# Nanobody mutations against the HicA toxin

The target was HicA from Candidatus Buchananbacteria, a member of a family of bacterial toxin–antitoxin toxins.

Target sequence, possibly one domain of the protein: MGHYANVKSKKFIRFLKALANKNPDLELSGGGRHPYKLACIHNGESIPIPSGHAEINKHIVKDIKDYLVEWGICSEEYFDNSV

The site spanned strand, loop and helical surface, mixing hydrophobic and charged side chains. The binder was a 118-residue nanobody, numbered sequentially here, as is the target.

Starting nanobody: EVQLVESGGGLVQPGGSLRLSCTASGMISDRNIMGWYRQAPGNQRELAATIWSSGGPDYADSVKGRFTISRDKNTVYLQMNSLKPEDTAVYYCHLILLPRGRPSIEYWGQGTQVTVSS

Predicted starting complex, target first:
Amino acid sequence: MGHYANVKSKKFIRFLKALANKNPDLELSGGGRHPYKLACIHNGESIPIPSGHAEINKHIVKDIKDYLVEWGICSEEYFDNSV
Amino acid sequence: EVQLVESGGGLVQPGGSLRLSCTASGMISDRNIMGWYRQAPGNQRELAATIWSSGGPDYADSVKGRFTISRDKNTVYLQMNSLKPEDTAVYYCHLILLPRGRPSIEYWGQGTQVTVSS
Repeated sequence: MGHYANVKSKKFIRFLKALANKNPDLELSGGGRHPYKLACIHNGESIPIPSGHAEINKHIVKDIKDYLVEWGICSEEYFDNSV
Repeated sequence: EVQLVESGGGLVQPGGSLRLSCTASGMISDRNIMGWYRQAPGNQRELAATIWSSGGPDYADSVKGRFTISRDKNTVYLQMNSLKPEDTAVYYCHLILLPRGRPSIEYWGQGTQVTVSS
């Protein structure tokens, strides 16, 4: 199935901001002229987040979900119901 | 420890095509992002395209539909079709290593000139 088809960049960034606000171990930085970056405080890992596009490629959305699940930020079910 | 070797730039007429390639050698983490940024004279370096090691591509709006990024392990390719004078820039290969349990690490290539002029 085409999960994460038509994920809008602005809405996805809002979702990530809300996650970071609720989870002190998740940091979302960047914006403006700099790409957004999502980071896990516990392990020091970070990943860039696509921005400035109307939609985010579904495979990248899935990769970001996998990081969030691996980092313990949210469940796959929670992510799928929210995105 | 990581080296990026770019090739494929040149001079083409508007409407023409070029294919850029970049190979990363050295200690490359399984998770990584490769891609191309470009910088025109007097401008800031900007994203053209990236591709995650999982195969997910990301394109700047200005090149979407004309450029195609692909990869074969640690070699990334940028097929540039329907080139316009506005695409004239130095194109830099970019690598972000995403090692487990450690901060990401960025590497940049030396750049290859692409000139689109009649």

All structures and binding outcomes below were in silico predictions, not measurements. Each mutant was built on, and compared with, the baseline, meaning the best design up to that point. Residues belong to the nanobody unless marked as the target's.

## 1. Tyr59 to Thr

Tyr59, in CDR2, made a backbone hydrogen bond to target His53. With Thr there, the nanobody was predicted to bind about as well, and the baseline stood. The bond survived, as suits a contact needing no particular side chain.

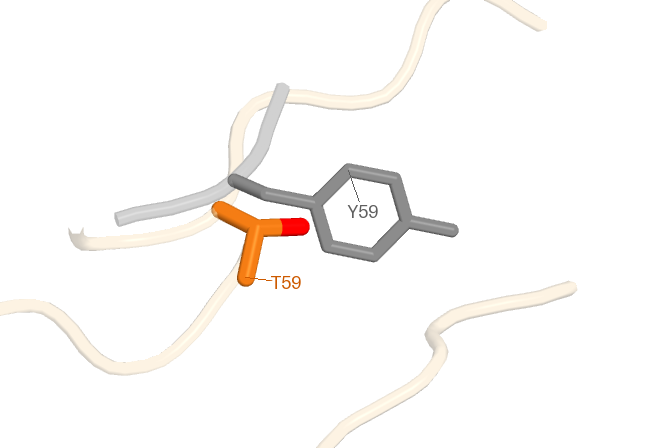
Tyr59 to Thr, with no target residue near enough to draw; close-ups show old side chains in gray, new ones in orange and target residues in blue. The close-ups each come from a single predicted structure, whose polar contacts are dashed; a bond that most other predictions lack is treated as absent in the text.

## 2. Ile33 to Val

Ile33, in CDR1, packed against target Pro48. With Val, predicted binding got far worse, and no reliable pose emerged. Val is one carbon shorter and probably filled this hydrophobic contact less well.

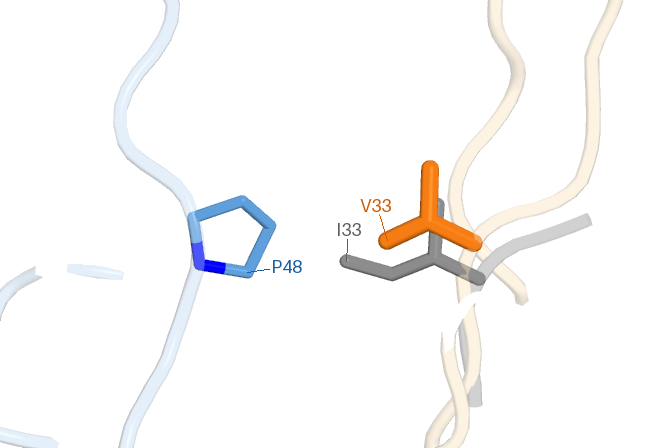
Ile33 to Val beside target Pro48.

## 3. Pro57 to Ile, Tyr59 to Thr, Arg100 to Lys

In CDR2, Pro57 rested on target Asn57 and Tyr59 bonded to target His53; in CDR3, Arg100 formed a salt bridge with target Glu70. Modelled binding improved, making this the baseline. Lys100 kept the bridge, while Ile57 grazed target Asn57 and Ile60, and Thr59 grazed target His53. These contacts did not explain the gain, and no single mutation could be credited.

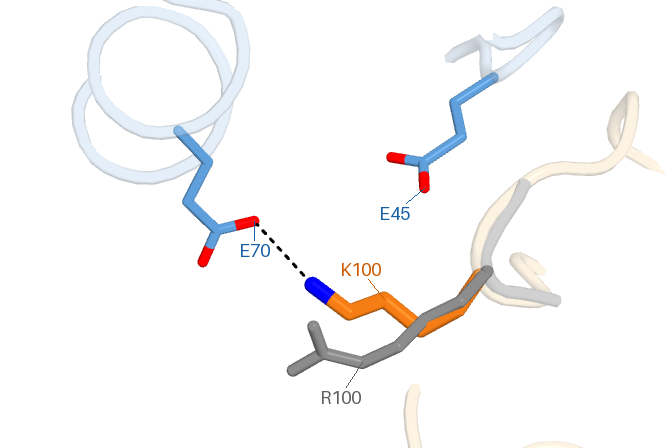
Arg100 to Lys with target Glu45 and Glu70.

## 4. Gly101 to Ala

The backbone of Gly101, in CDR3, hydrogen-bonded to target Glu45. The Ala variant was predicted to associate about as readily as the baseline and was not kept. The bond remained, and the added methyl group apparently mattered little.

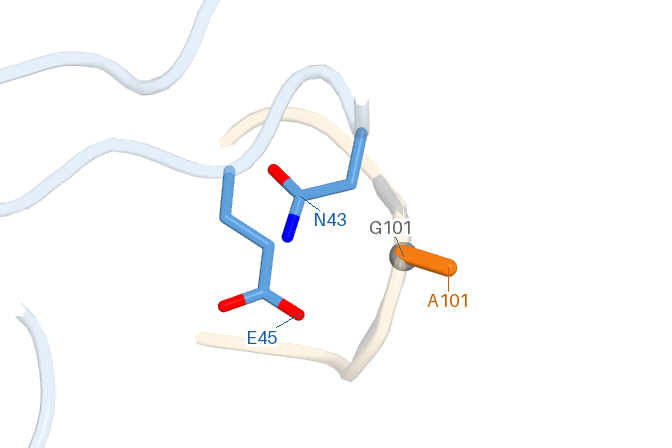
Gly101 to Ala near target Asn43 and Glu45.

## 5. Gly56 to Phe, Asp58 to Gln, Pro103 to Val

In CDR2, Gly56 lightly touched target Asn57, His59 and Ile60, while Asp58 lay against target Pro50 and hydrogen-bonded to target His53. Pro103, in CDR3, brushed target Gly44. Calculations indicated that these mutations strongly disfavored complex formation. No dependable pose was found. A ring replacing glycine may have crowded the interface, though any of the three could have contributed.

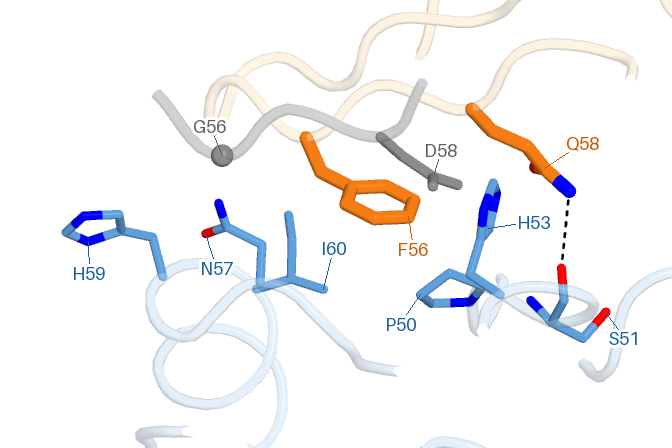
Asp58 to Gln and Gly56 to Phe among target Pro50, His53, Asn57, His59 and Ile60.

## 6. Ser54 to Ala, Gly56 to Thr

Ser54, in CDR2, hydrogen-bonded to target Asp63, and Gly56 skimmed target Asn57, His59 and Ile60. The pair made the nanobody a far worse predicted binder, with no trustworthy pose. Ala lacks the bonding hydroxyl, and branched Thr may have strained the loop; the two effects were not separated.

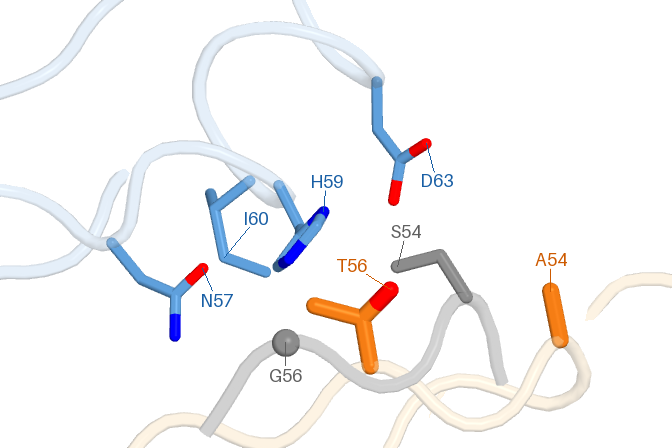
Gly56 to Thr and Ser54 to Ala with target Asn57, His59, Ile60 and Asp63.

## 7. Ile33 to Val, Trp52 to Phe, Thr59 to Tyr

Ile33 contacted target Pro48, and Thr59 just reached target His53. Trp52, in CDR2, packed against target Ile47, Pro48, Ile60 and Asp63. Computed binding got much worse. Val33 still met target Pro48 and Tyr59 regained its backbone bond, but Phe52 lost target Asp63. Val33 had been damaging alone, so the smaller ring's share was uncertain.

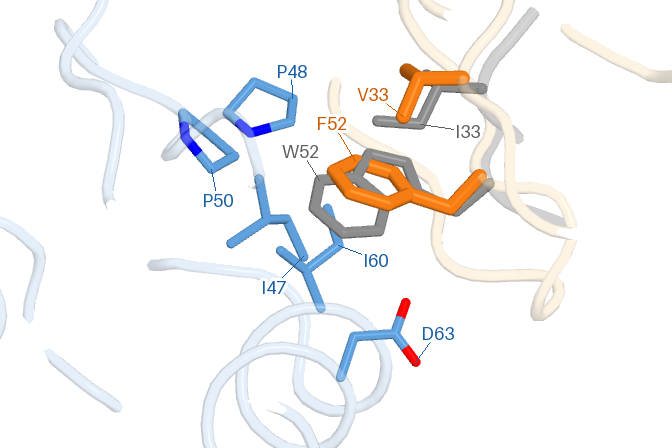
Trp52 to Phe and Ile33 to Val with target Ile47, Pro48, Pro50, Ile60 and Asp63.

## 8. Asp58 to Met

Asp58 lay against target Pro50 and hydrogen-bonded to target His53. Predicted binding improved with Met, and this mutant became the baseline. Met58 gave up the hydrogen bond but packed against target Pro50, His53, Ile56, Asn57 and Ile60. A flexible, nonpolar chain probably suited this largely hydrophobic patch better than a short carboxylate, which is costly to bury.

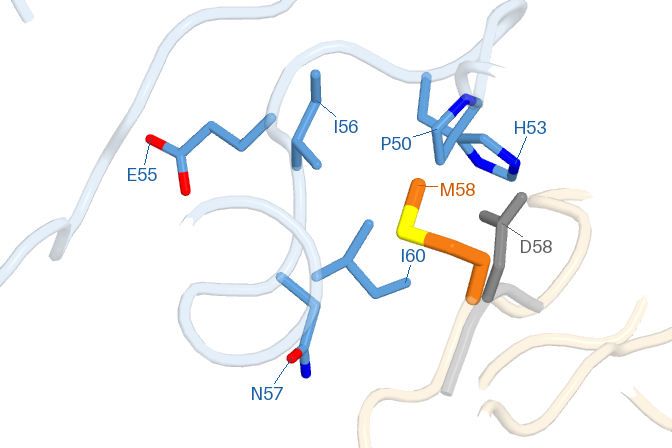
Asp58 to Met among target Pro50, His53, Ile56, Asn57 and Ile60.

## 9. Thr59 to Ser

In the new baseline, the Thr59 backbone bonded to target His53. The Ser variant was expected to associate about as readily, so Thr stayed. The bond persisted, again suggesting that the side chain mattered little. The Lys100 salt bridge to target Glu70 disappeared without evident cost.

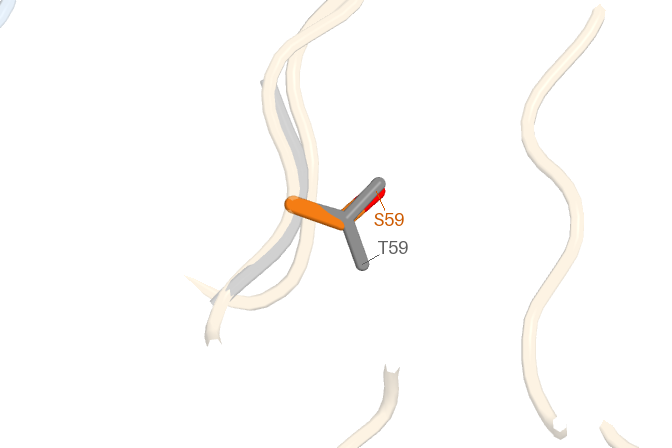
Thr59 to Ser, with no target residue close enough to show.

## 10. Arg31 to Asp, Leu98 to Ile

Arg31, in CDR1, packed on target Tyr67 and formed a salt bridge with target Glu70; Leu98, in CDR3, contacted target Ile47. In the calculations, the mutations strongly disfavored the complex. Asp31 hydrogen-bonded to target Tyr67 but lost the bridge, while Ile98 touched target Ile47 and Tyr67. Placing a negative charge near an acidic helix was the likelier cause, though it was not tested alone.

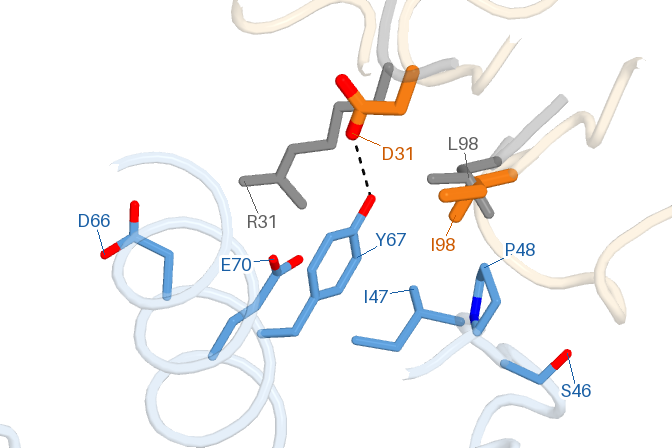
Leu98 to Ile and Arg31 to Asp with target Ile47, Asp66, Tyr67 and Glu70.

## 11. Ile57 to Ser, Leu98 to Pro, Gly101 to Phe

Ile57 grazed target Asn57 and Ile60, Leu98 packed on target Ile47, and Gly101 bonded to target Glu45. The mutant was predicted to bind far worse and could not be placed reliably. Proline restricts the backbone and may have distorted CDR3, although the other mutations could also have hurt.

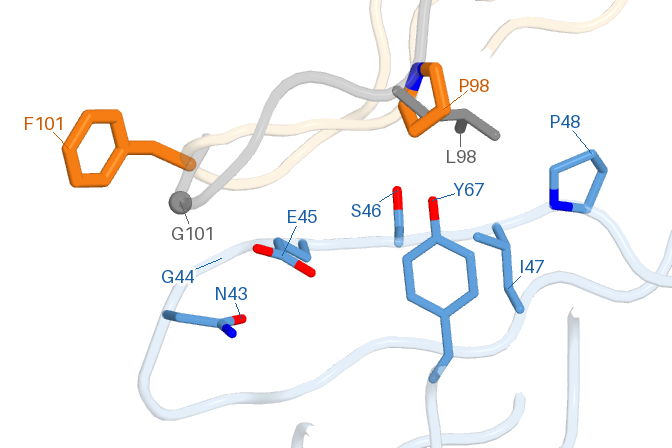
Leu98 to Pro and Gly101 to Phe, overlaid on the earlier pose, near target Asn43, Glu45, Ile47 and Tyr67.

## 12. Trp52 to Phe, Met58 to Asp

Trp52 now contacted target Pro50, Ile60 and Asp63, and Met58 covered the patch from target Pro50 to Ile60. Modelled binding fell sharply. Phe52 packed only on target Ile47 and Ile60. Asp58 and Asp61 both hydrogen-bonded to target His53, which apparently could not make up for the lost packing.

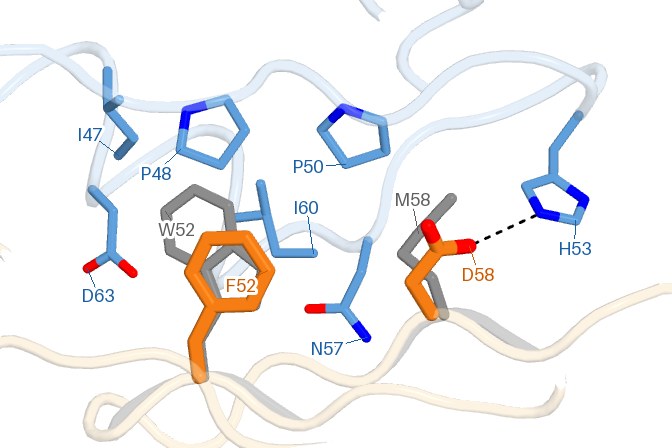
Met58 to Asp and Trp52 to Phe with target Ile47, Pro50, His53, Ile60 and Asp63.

## 13. Arg31 to Tyr, Gly56 to Tyr, Arg102 to Asn

Arg31 engaged target Tyr67 and Glu70. Gly56 skimmed target Asn57, His59 and Ile60, and Arg102, in CDR3, brushed target Asn43, Gly44 and Glu45. Predicted binding worsened greatly, leaving no credible pose. Removing two positive charges near glutamates and adding bulk at position 56 were both plausible causes.

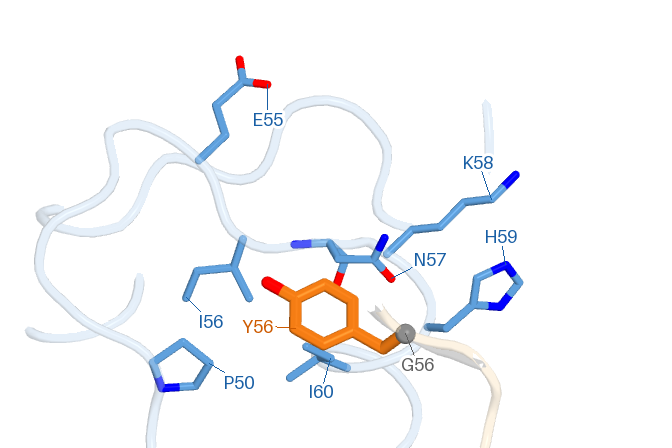
Gly56 to Tyr, superimposed on the earlier pose, near target Asn57, His59 and Ile60.

## 14. Gly56 to Ser, Lys100 to Arg

Gly56 made only slight contact with the target, while Lys100 paired with target Glu70. This variant was predicted to associate far less readily than the baseline. Yet Arg100 kept the bridge, and Ser56 packed on target His59 and Ile60 and hydrogen-bonded to target Asp63 and the target His59 backbone. Trp52, however, lost target Pro50. Even a small side chain at 56 may have displaced CDR2, though Arg100 could not be ruled out.

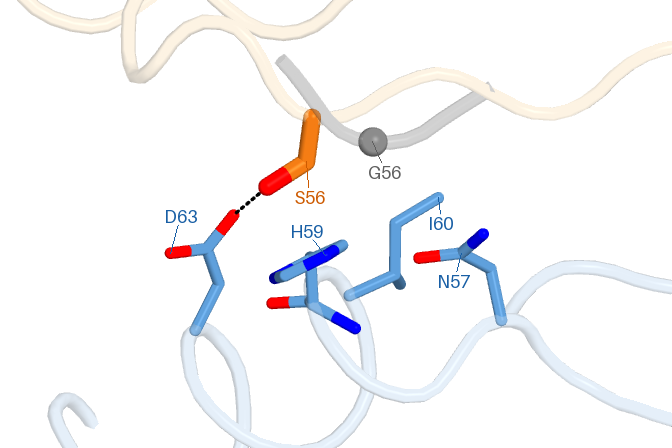
Gly56 to Ser with target Asn57, His59, Ile60 and Asp63.

## 15. Trp52 to Phe

Trp52 packed against target Pro50, Ile60 and Asp63. Calculations indicated that Phe alone strongly disfavored complex formation, and no reliable pose remained. The larger indole was probably needed to span the target's loop and helix.

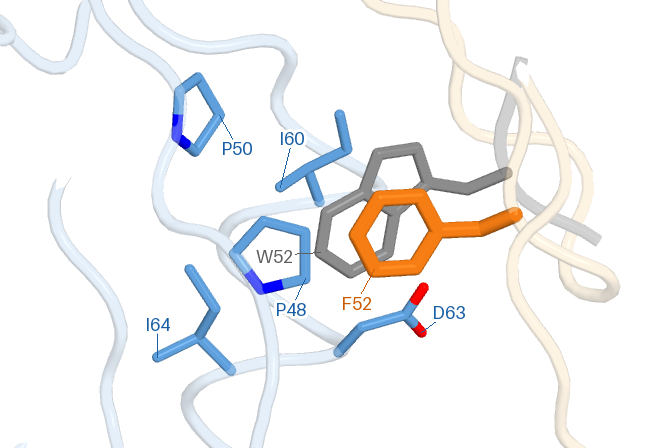
Trp52 to Phe with target Pro48, Pro50, Ile60, Asp63 and Ile64.

## 16. Trp52 to Phe, Gly56 to Glu, Ile57 to Arg

Trp52 sat against target Pro50, Ile60 and Asp63, while Gly56 and Ile57 both grazed target Asn57 and Ile60. The mutations made predicted binding far worse, without a convincing pose. Phe52 alone had done the same, so little could be learned about the two charged residues.

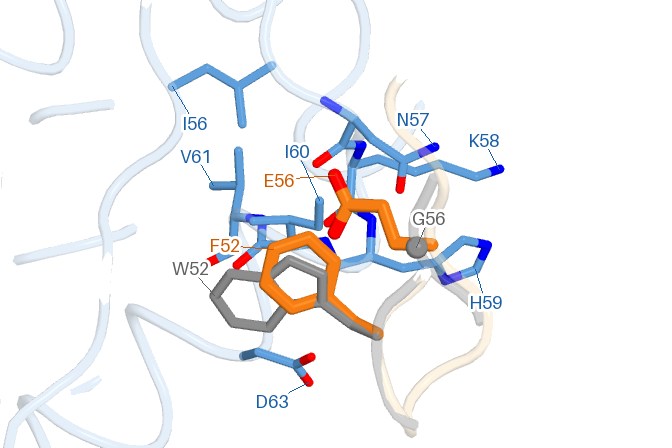
Trp52 to Phe and Gly56 to Glu, laid over the earlier pose, with target Asn57, His59, Ile60 and Asp63.

## 17. Gly101 to Met, Ser104 to Tyr

In CDR3, the Gly101 backbone bonded to target Glu45, and Ser104 hydrogen-bonded to target Ser46. Computed binding got better, and the mutant became the baseline. Met101 kept its bond and added packing on target Asn43. Tyr104 made a backbone bond to target Ser46 and packed against target Lys37, Ser46, Ile47 and Pro48. Broader coverage of the strand surface probably helped, though neither mutation was isolated.

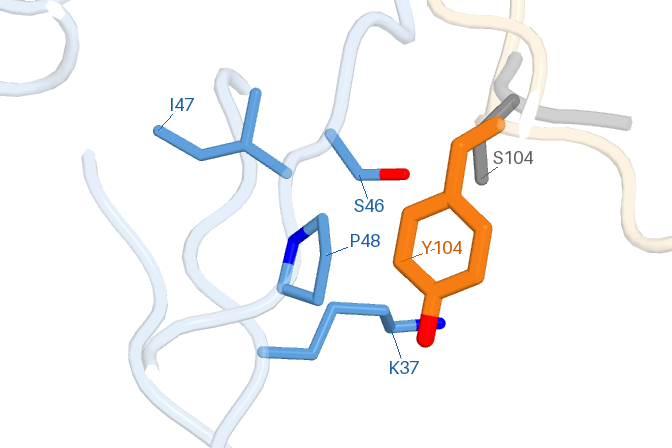
Ser104 to Tyr against target Lys37, Ser46, Ile47 and Pro48.

## The final design

Mutant 17 was the best overall, with a confidently modelled interface and far better predicted binding than the start. It carried Ile57, Met58, Thr59, Lys100, Met101 and Tyr104.

Final nanobody: EVQLVESGGGLVQPGGSLRLSCTASGMISDRNIMGWYRQAPGNQRELAATIWSSGGIMTADSVKGRFTISRDKNTVYLQMNSLKPEDTAVYYCHLILLPKMRPYIEYWGQGTQVTVSS

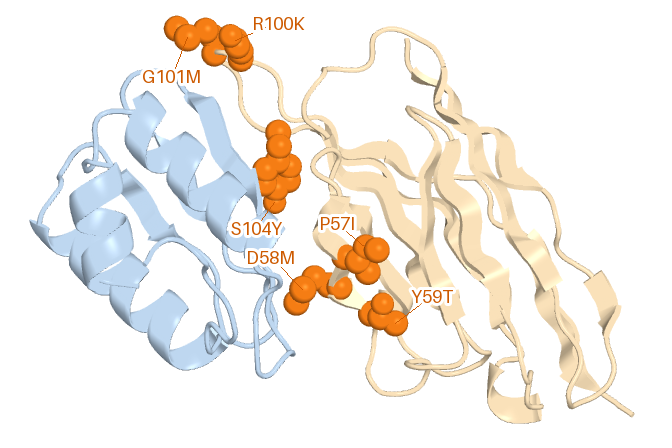
The final complex, with the target in pale blue, the nanobody in pale orange and side chains that differ from the start as orange spheres.

## What the predictions favored

The predictions favored broad hydrophobic packing: Ile33 on target Pro48, Trp52 across target Pro50 and Ile60, and Met rather than Asp at 58. Single mutations supported all three. Met101 and Tyr104 were favored as a pair along the target's strands, beside Leu98 on target Ile47.

The acidic helix appeared to suit Arg31 opposite target Glu70 and the Ser54 hydroxyl opposite target Asp63, though neither was changed alone. The Lys100 salt bridge seemed dispensable and was absent from the final interface. Position 59 bonded through its backbone and tolerated Tyr, Thr or Ser.

The clearest things to avoid were smaller side chains at 33 and 52. Every mutant that replaced Gly56, Arg31 or Leu98 was also predicted to bind far worse, but always alongside other mutations, so keeping those residues was a sensible precaution rather than an established requirement.